Mutating a nanobody against a Thermosulfurimonas nucleotidyltransferase domain

The starting design is a 120-residue nanobody modelled against helices and a neighbouring strand of a nucleotidyltransferase domain-containing protein from Thermosulfurimonas. Every structure and every effect on binding described here comes from computation rather than experiment.

Target sequence: MVAPREIQNVEDLREFLRRFVLGRRVRIYLFGSRARGDSTETSDVDLALEGPPEEVRRLLVELSEICEESCLPQKVDLVDLNLVEESFRQRVRKEGILWAP

Starting nanobody: QVQLQESGGGLVQAGGSLRLSCAASGSISRVYDWGWYRQAPGKQRELVAHSTSDGSTNYADSVKGRFTISRDNAKNTVYLQMNSLKPEDTAVYYCNANIQPPSRPVTLYWGQGTQVTVSS

The two are predicted to dock like this:
Amino acid sequence: MVAPREIQNVEDLREFLRRFVLGRRVRIYLFGSRARGDSTETSDVDLALEGPPEEVRRLLVELSEICEESCLPQKVDLVDLNLVEESFRQRVRKEGILWAP
Amino acid sequence: QVQLQESGGGLVQAGGSLRLSCAASGSISRVYDWGWYRQAPGKQRELVAHSTSDGSTNYADSVKGRFTISRDNAKNTVYLQMNSLKPEDTAVYYCNANIQPPSRPVTLYWGQGTQVTVSS
């Protein structure tokens, strides 16, 4: 497993996330400006987690710590899809980019 | 914009009590849940207590019967009442919450932590 300090850019983060969810019933979508294609290099990375509520809650905490300890210059916003309104959830599934698995 | 701030930590003798508070400030439409976590040096951050939006609470086995999570929704504040404290409760205590600011999706926020030290 990659050490958090080895996560230095958005590409590193995506590769890490694919390994992070192995063996878990969680999906991670990129959404927001980066998913729409109107982002800049400094734009936030907006991530949404989908899966069983207790698992998502646990992973969201773990991932928050990893991102905090990483060398990413961008801010990572983490969203629990179990807590959002259905219309937002459907938009993420339709318009987001599946990053993990 | 949204910030969480813990308070109430300090030095206490074993068997004593402390009450931690965590207040959310900034523009807030809704708070979905609250959690208390702790981290001792060289250890992983662990769940202490969690209060879900439906009013349910969950506690780590090591604190059941001694710690109580409660909330004041009008003040956007969560509390952790810690009784019968033991030296193994020594840690930095963090609160977190899933909070929705106006016109934005809900996200996870963390406080900066407050030190609790229990002396023998």

Residues are numbered sequentially along each chain, not by an antibody scheme. The binder's CDR3 loop supplies much of the interface. Its Leu108 rests on target Leu60 and Val61 and forms a backbone-to-backbone hydrogen bond with target Leu78, a strand residue that binder Thr107 also touches. In the same loop, Arg104 makes a salt bridge with target Asp77, Pro105 meets target Phe88, and Asn98 and Val106 lie against target Leu83, as does Tyr32 from CDR1.

Elsewhere on the binder, His50 of CDR2 touches target Arg57. Framework residues Tyr37 and Trp110 contact target Val61, Trp110 hydrogen-bonds to target Ser64, and framework Arg45 pairs with target Glu65. Each step below makes a mutation in the best design so far, called the incumbent, and compares the result with it.

The first step, N98I in CDR3, appears strongly detrimental to predicted binding. Asparagine sits against target Leu83, and with isoleucine the nanobody can no longer be placed reliably on the target. A hydrophobic side chain might seem a natural partner for leucine, but the result suggests that this position needs the shape or polarity of the amide.

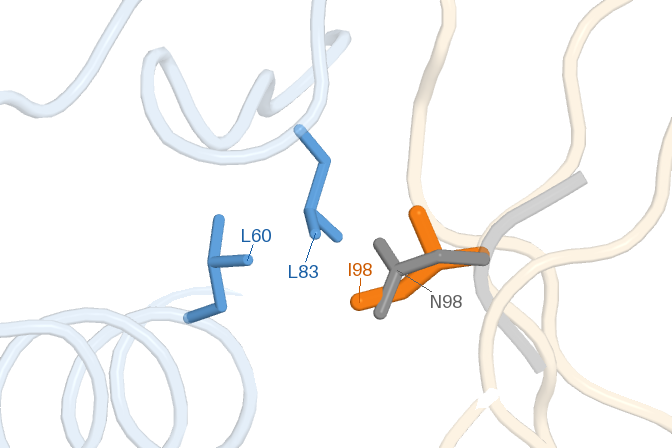
Close-up of N98I with target Leu60 and Leu83, showing the old side chain in gray, the new one in orange and target residues in blue. Throughout, dashed lines are the polar contacts of just the one model drawn; the description keeps to bonds found in a majority of the models.

The modelled interaction of the L108V variant, also in CDR3, loses much of its strength against the incumbent. Leucine reaches Leu60 and Val61 on the target helix, whereas the valine variant has no dependable binding geometry. Valine is shorter and branches closer to the backbone, so it may fail to cover this hydrophobic patch.

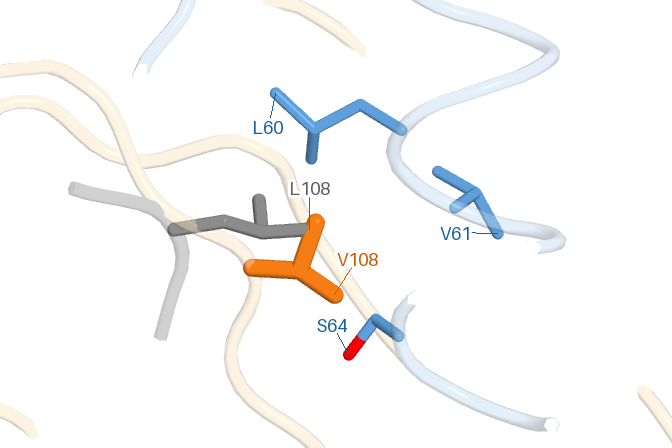
L108V is shown with target Leu60, Val61 and Ser64.

In comparison to the incumbent, the binder carrying L108F shows a gain in predicted affinity. Phenylalanine keeps the contacts with target Leu60 and Val61 and the backbone hydrogen bond to Leu78, and it also reaches target Ser64. The larger, flat ring probably fills the space along the helix more completely. L108F is carried forward.

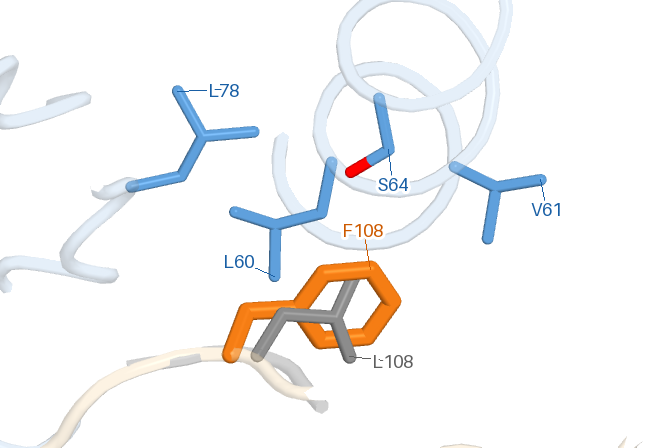
L108F is shown with target Leu60, Val61, Ser64 and Leu78.

If S29I is introduced into CDR1, binding is predicted to improve. Neither the small, polar serine nor the hydrophobic isoleucine makes a lasting contact with the target, so the contacts do not explain the gain. An effect on the loop's shape is one possibility. S29I joins L108F in the incumbent.

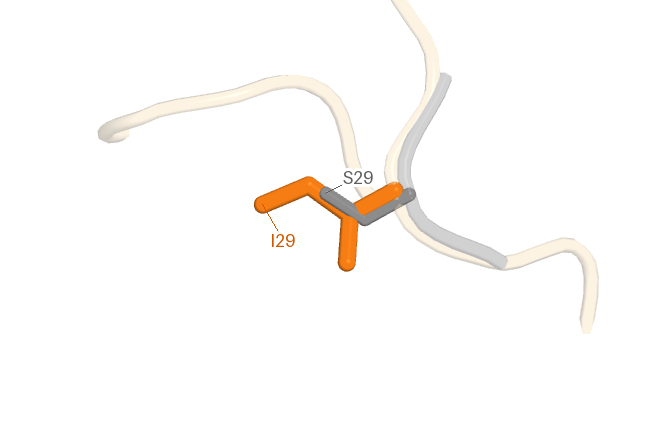
S29I is shown with no target residue near enough to draw.

N98D appears detrimental to computed binding. Aspartate stays against target Leu83 and adds a salt bridge to target Arg57, while binder Tyr32 loses its contact with Leu83. A new salt bridge need not be a net gain: the cost of drawing a charge out of water and placing it beside a leucine may outweigh it. Asn98 stays.

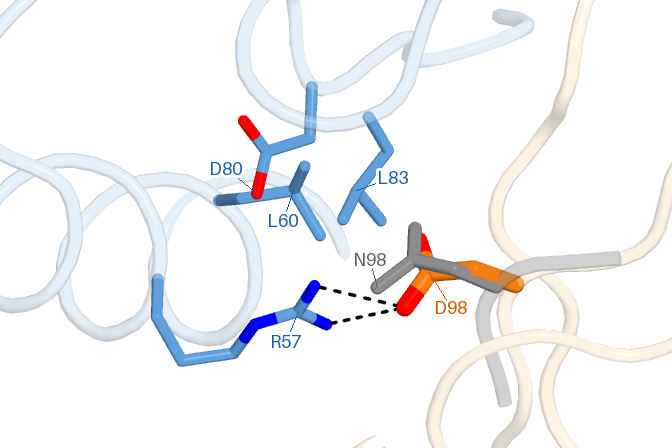
N98D is shown with target Arg57, Leu60, Asp80 and Leu83.

The interaction made by the T52L variant, in CDR2, gains predicted strength over the incumbent. Threonine only grazes target Arg57, while leucine settles against it. Arginine has a hydrocarbon stretch beneath its charged tip, which plausibly suits the longer nonpolar side chain. The gain comes even though binder Tyr32 again leaves target Leu83, suggesting that this contact is dispensable. T52L is added to the incumbent.

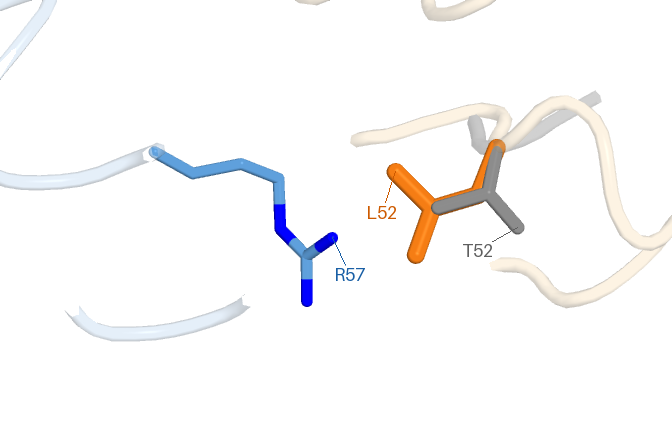
T52L is shown with target Arg57.

Compared with this new incumbent, the binder carrying N98D shows a large loss of predicted affinity. Position 98 still touches target Leu83, and binder Tyr32 regains its contact there. This time, however, aspartate makes no salt bridge with target Arg57 and lies near target Asp80. Repulsion between the negative charges may explain why the same mutation costs more in this background.

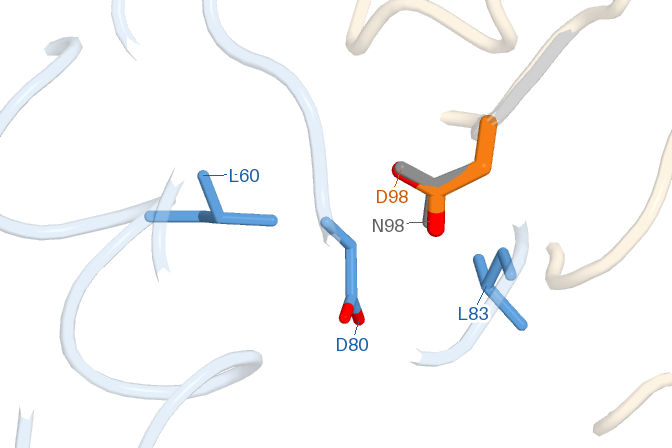
N98D is shown with target Leu60, Asp80 and Leu83.

If N98A is introduced instead, binding is expected to weaken sharply. Alanine trims the side chain that lay against target Leu83 to a methyl group, and no trustworthy model of the complex emerges. With hydrophobic, acidic and small replacements all losing, asparagine's combination of size and neutral polarity seems to matter.

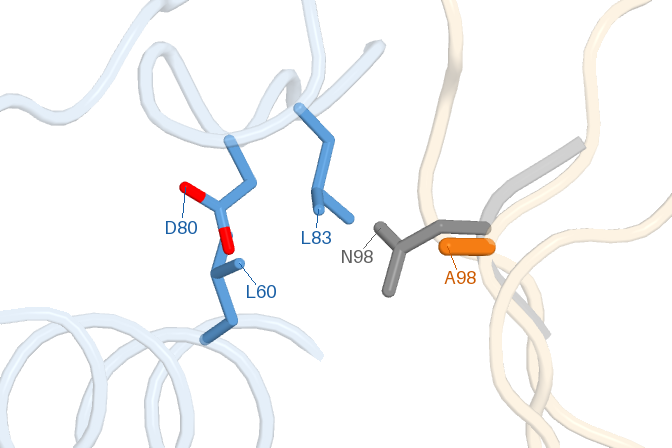
N98A is shown with target Leu60, Asp80 and Leu83.

P101A, in CDR3, appears inconsequential for predicted binding. Neither proline nor alanine engages the target consistently, and the loop seems able to do without proline's rigidity here. With nothing gained, the incumbent keeps Pro101.

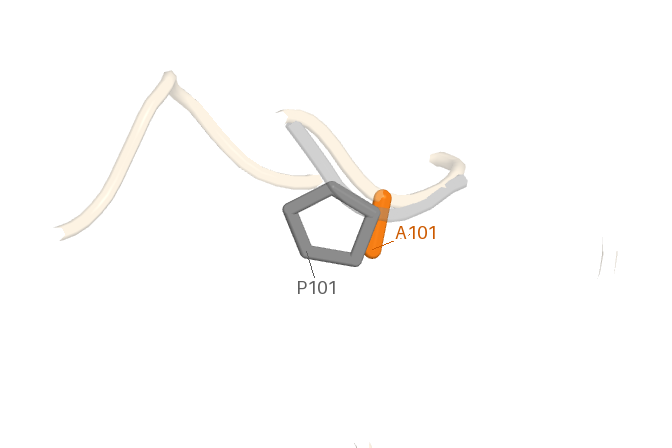
P101A is shown with no target residue close enough to include.

The modelled interaction of the R104K variant roughly keeps the strength of the incumbent. Lysine preserves the salt bridge from CDR3 to Asp77 on the target strand, which suggests that either positive side chain can do this job. Arg104 is retained.

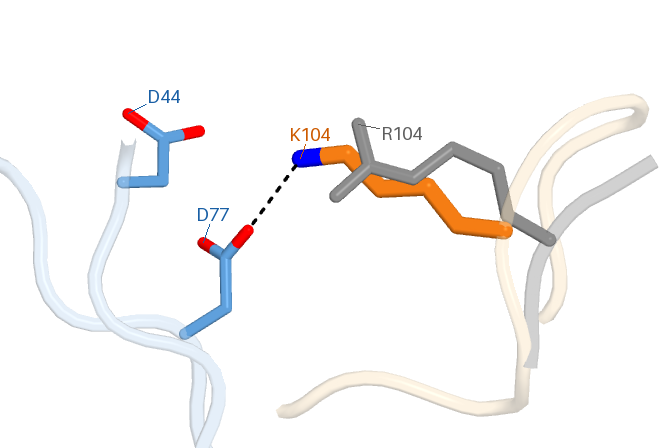
R104K is shown with target Asp44 and Asp77.

Relative to the incumbent, the binder carrying P105G shows a steep drop in computed affinity. In the incumbent, this CDR3 proline nestles among target Phe31, Val79 and Phe88, whereas glycine merely brushes Phe88. Removing the ring gives up hydrophobic packing and probably loosens the loop as well.

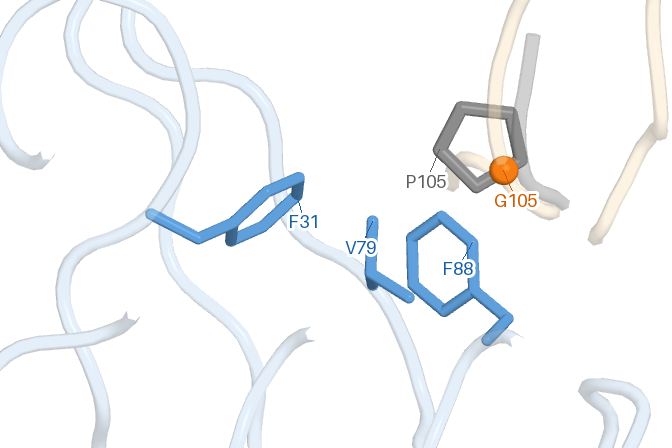
P105G is shown with target Phe31, Val79 and Phe88.

If F108M is introduced, binding is predicted to weaken greatly. The incumbent's phenylalanine contacts target Leu60, Val61, Ser64 and Leu78. Methionine holds on to Leu60, Val61 and the backbone hydrogen bond, but loses the packing against Ser64 and Leu78. A slim, flexible chain seems a poor substitute for a ring that spans helix and strand.

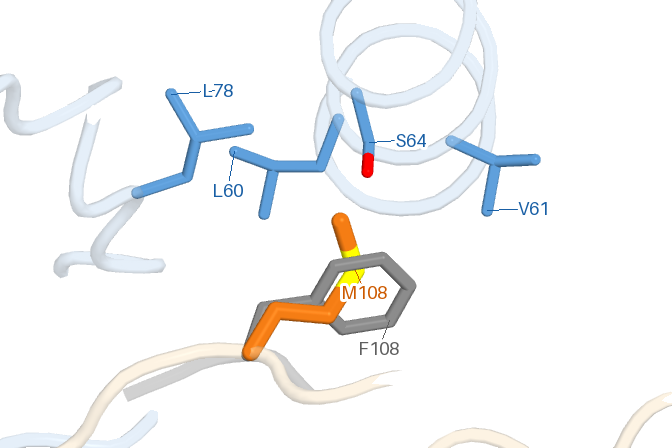
F108M is shown with target Leu60, Val61, Ser64 and Leu78.

V106F, in CDR3, appears highly detrimental to modelled binding. Valine fits against target Leu83, but with phenylalanine the binder's placement becomes uncertain. The ring that helps at position 108 may be too bulky here, although there is no reliable structure in which to check for a clash.

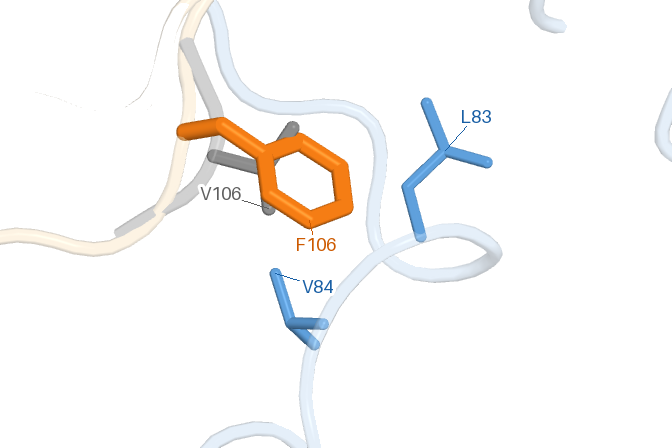
V106F is shown with target Leu83 and Val84.

The interaction made by the D33N variant, in CDR1, is predicted to be about as strong as the incumbent's. Aspartate lies near the similarly charged target Asp80. Asparagine removes that pairing and makes only glancing contact with target Arg57 and Leu83. The repulsion may be mild, or its relief offset by something else, and the incumbent keeps Asp33.

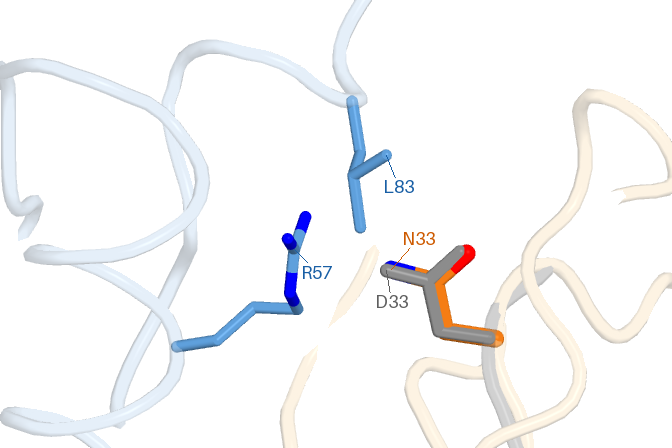
D33N is shown with target Arg57 and Leu83.

Set against the incumbent, the binder carrying F108Y shows a large loss of expected affinity. Tyrosine adds only a hydroxyl to the ring that lies on target Leu60, Val61, Ser64 and Leu78, yet the complex can no longer be modelled with confidence. This mostly nonpolar site may offer the hydroxyl neither room nor a suitable hydrogen-bond partner.

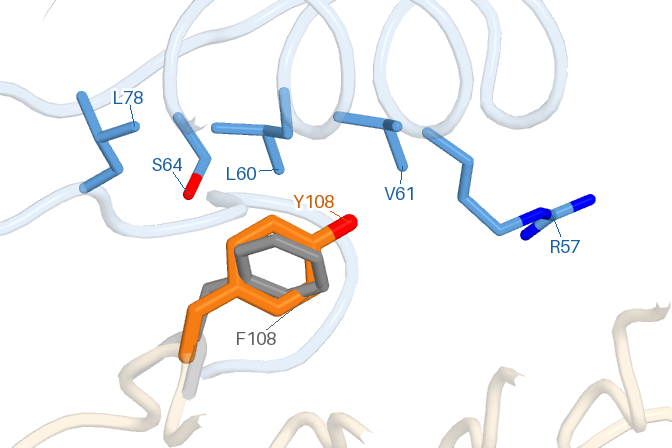
F108Y is shown with target Arg57, Leu60, Val61, Ser64 and Leu78.

If F108L restores the original residue, computed binding becomes much weaker. The ring linking the target's helix and strand is gone, and no convincing arrangement of the complex remains. This agrees with the earlier preference for phenylalanine. Leucine did hold a defined position in the starting design, however, and the contacts do not explain why it fares so poorly alongside S29I+T52L.

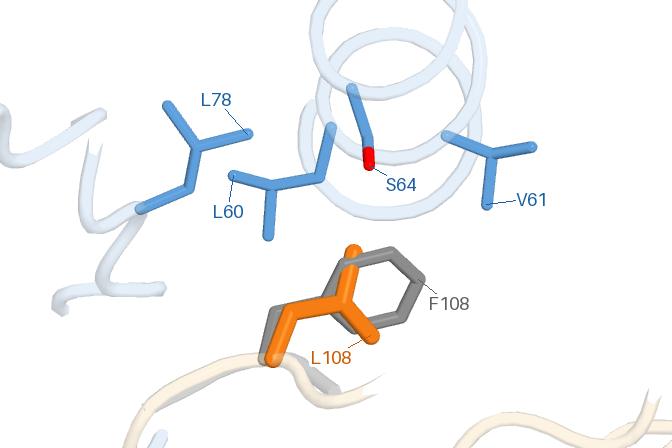
F108L is shown with target Leu60, Val61, Ser64 and Leu78.

P105L appears detrimental to predicted binding. Leucine touches target Phe31, Val79 and Phe88 just as proline does, and binder Tyr32 returns to target Leu83, but binder Phe108 stops packing against target Leu78. Proline may therefore do more than fill space, holding CDR3 in a shape that seats its neighbours.

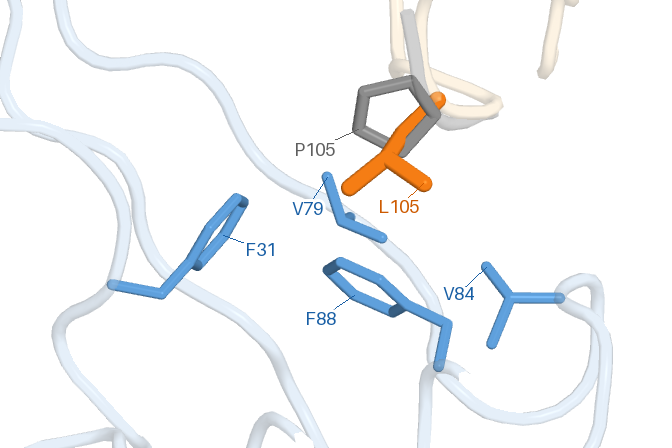
P105L is shown with target Phe31, Val79, Val84 and Phe88.

The computed interaction of the P105R variant loses strength against the incumbent. Arginine also reaches target Phe31, Val79 and Phe88, but binder Val106 loses its packing with target Leu83, as does binder Phe108 with target Leu78. This again points to a disturbed loop. Keeping the local contacts may be why arginine and leucine cost less than glycine.

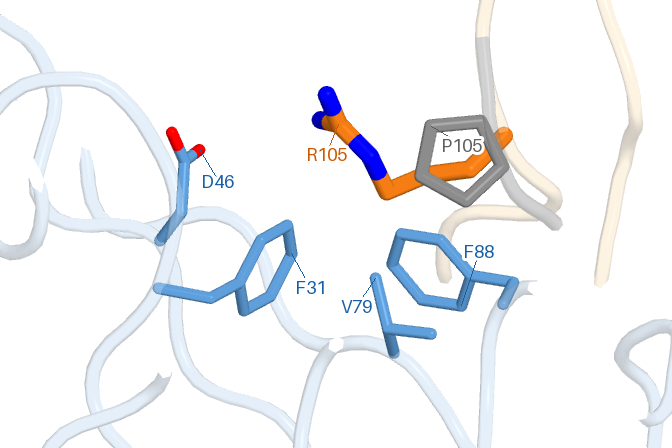
P105R is shown with target Phe31, Asp46, Val79 and Phe88.

In comparison to the incumbent, the binder carrying V106W shows a severe loss of predicted affinity. Tryptophan replaces the compact valine beside target Leu83 and leaves the binding geometry unresolved. Together with the phenylalanine result, this suggests that the position cannot accommodate a large aromatic side chain.

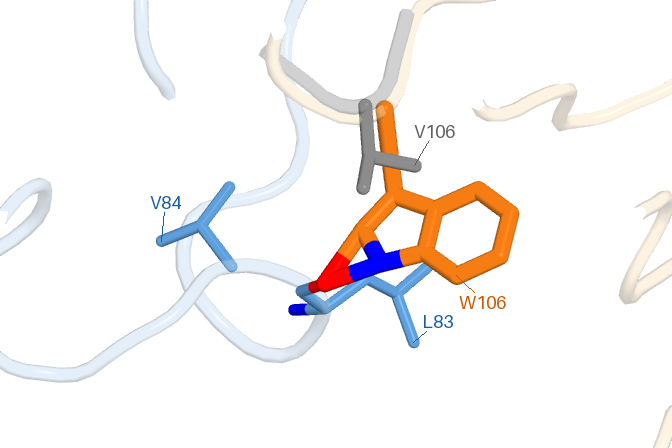
V106W is shown with target Leu83 and Val84.

The best design overall carries S29I+T52L+L108F. Its interface is modelled with confidence, and it is predicted to bind far better than the starting nanobody.

Final nanobody: QVQLQESGGGLVQAGGSLRLSCAASGSIIRVYDWGWYRQAPGKQRELVAHSLSDGSTNYADSVKGRFTISRDNAKNTVYLQMNSLKPEDTAVYYCNANIQPPSRPVTFYWGQGTQVTVSS

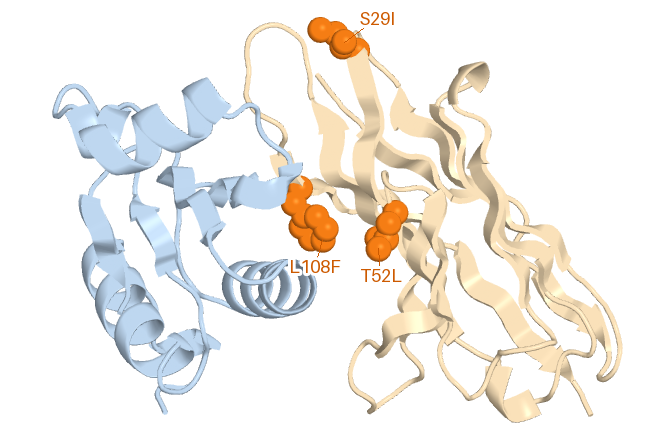
The whole final complex is shown with the target in pale blue, the binder in pale orange and the side chains changed by S29I+T52L+L108F as orange spheres.

The predictions favor a binder whose CDR3 fits closely to the target's hydrophobic surfaces. Binder position 108 does best with phenylalanine, which covers target Leu60, Val61, Ser64 and Leu78 while its backbone bonds to the strand. Position 105 prefers proline against target Phe31, Val79 and Phe88. Beside target Leu83, the binder does best with compact valine at 106 and neutral, polar asparagine at 98.

Around that core, the models favor leucine at binder position 52 against target Arg57 and, for no reason visible in the contacts, isoleucine at 29. Arginine and lysine serve about equally at 104 opposite target Asp77, and P101A and D33N are tolerated. Framework Tyr37, Arg45 and Trp110 keep their contacts with the target helix in the final design, though no mutation tests their importance.

The predictions argue against aliphatic side chains, methionine or tyrosine at 108, large aromatics at 106, isoleucine, alanine or aspartate at 98, and replacing the proline at 105, above all with glycine.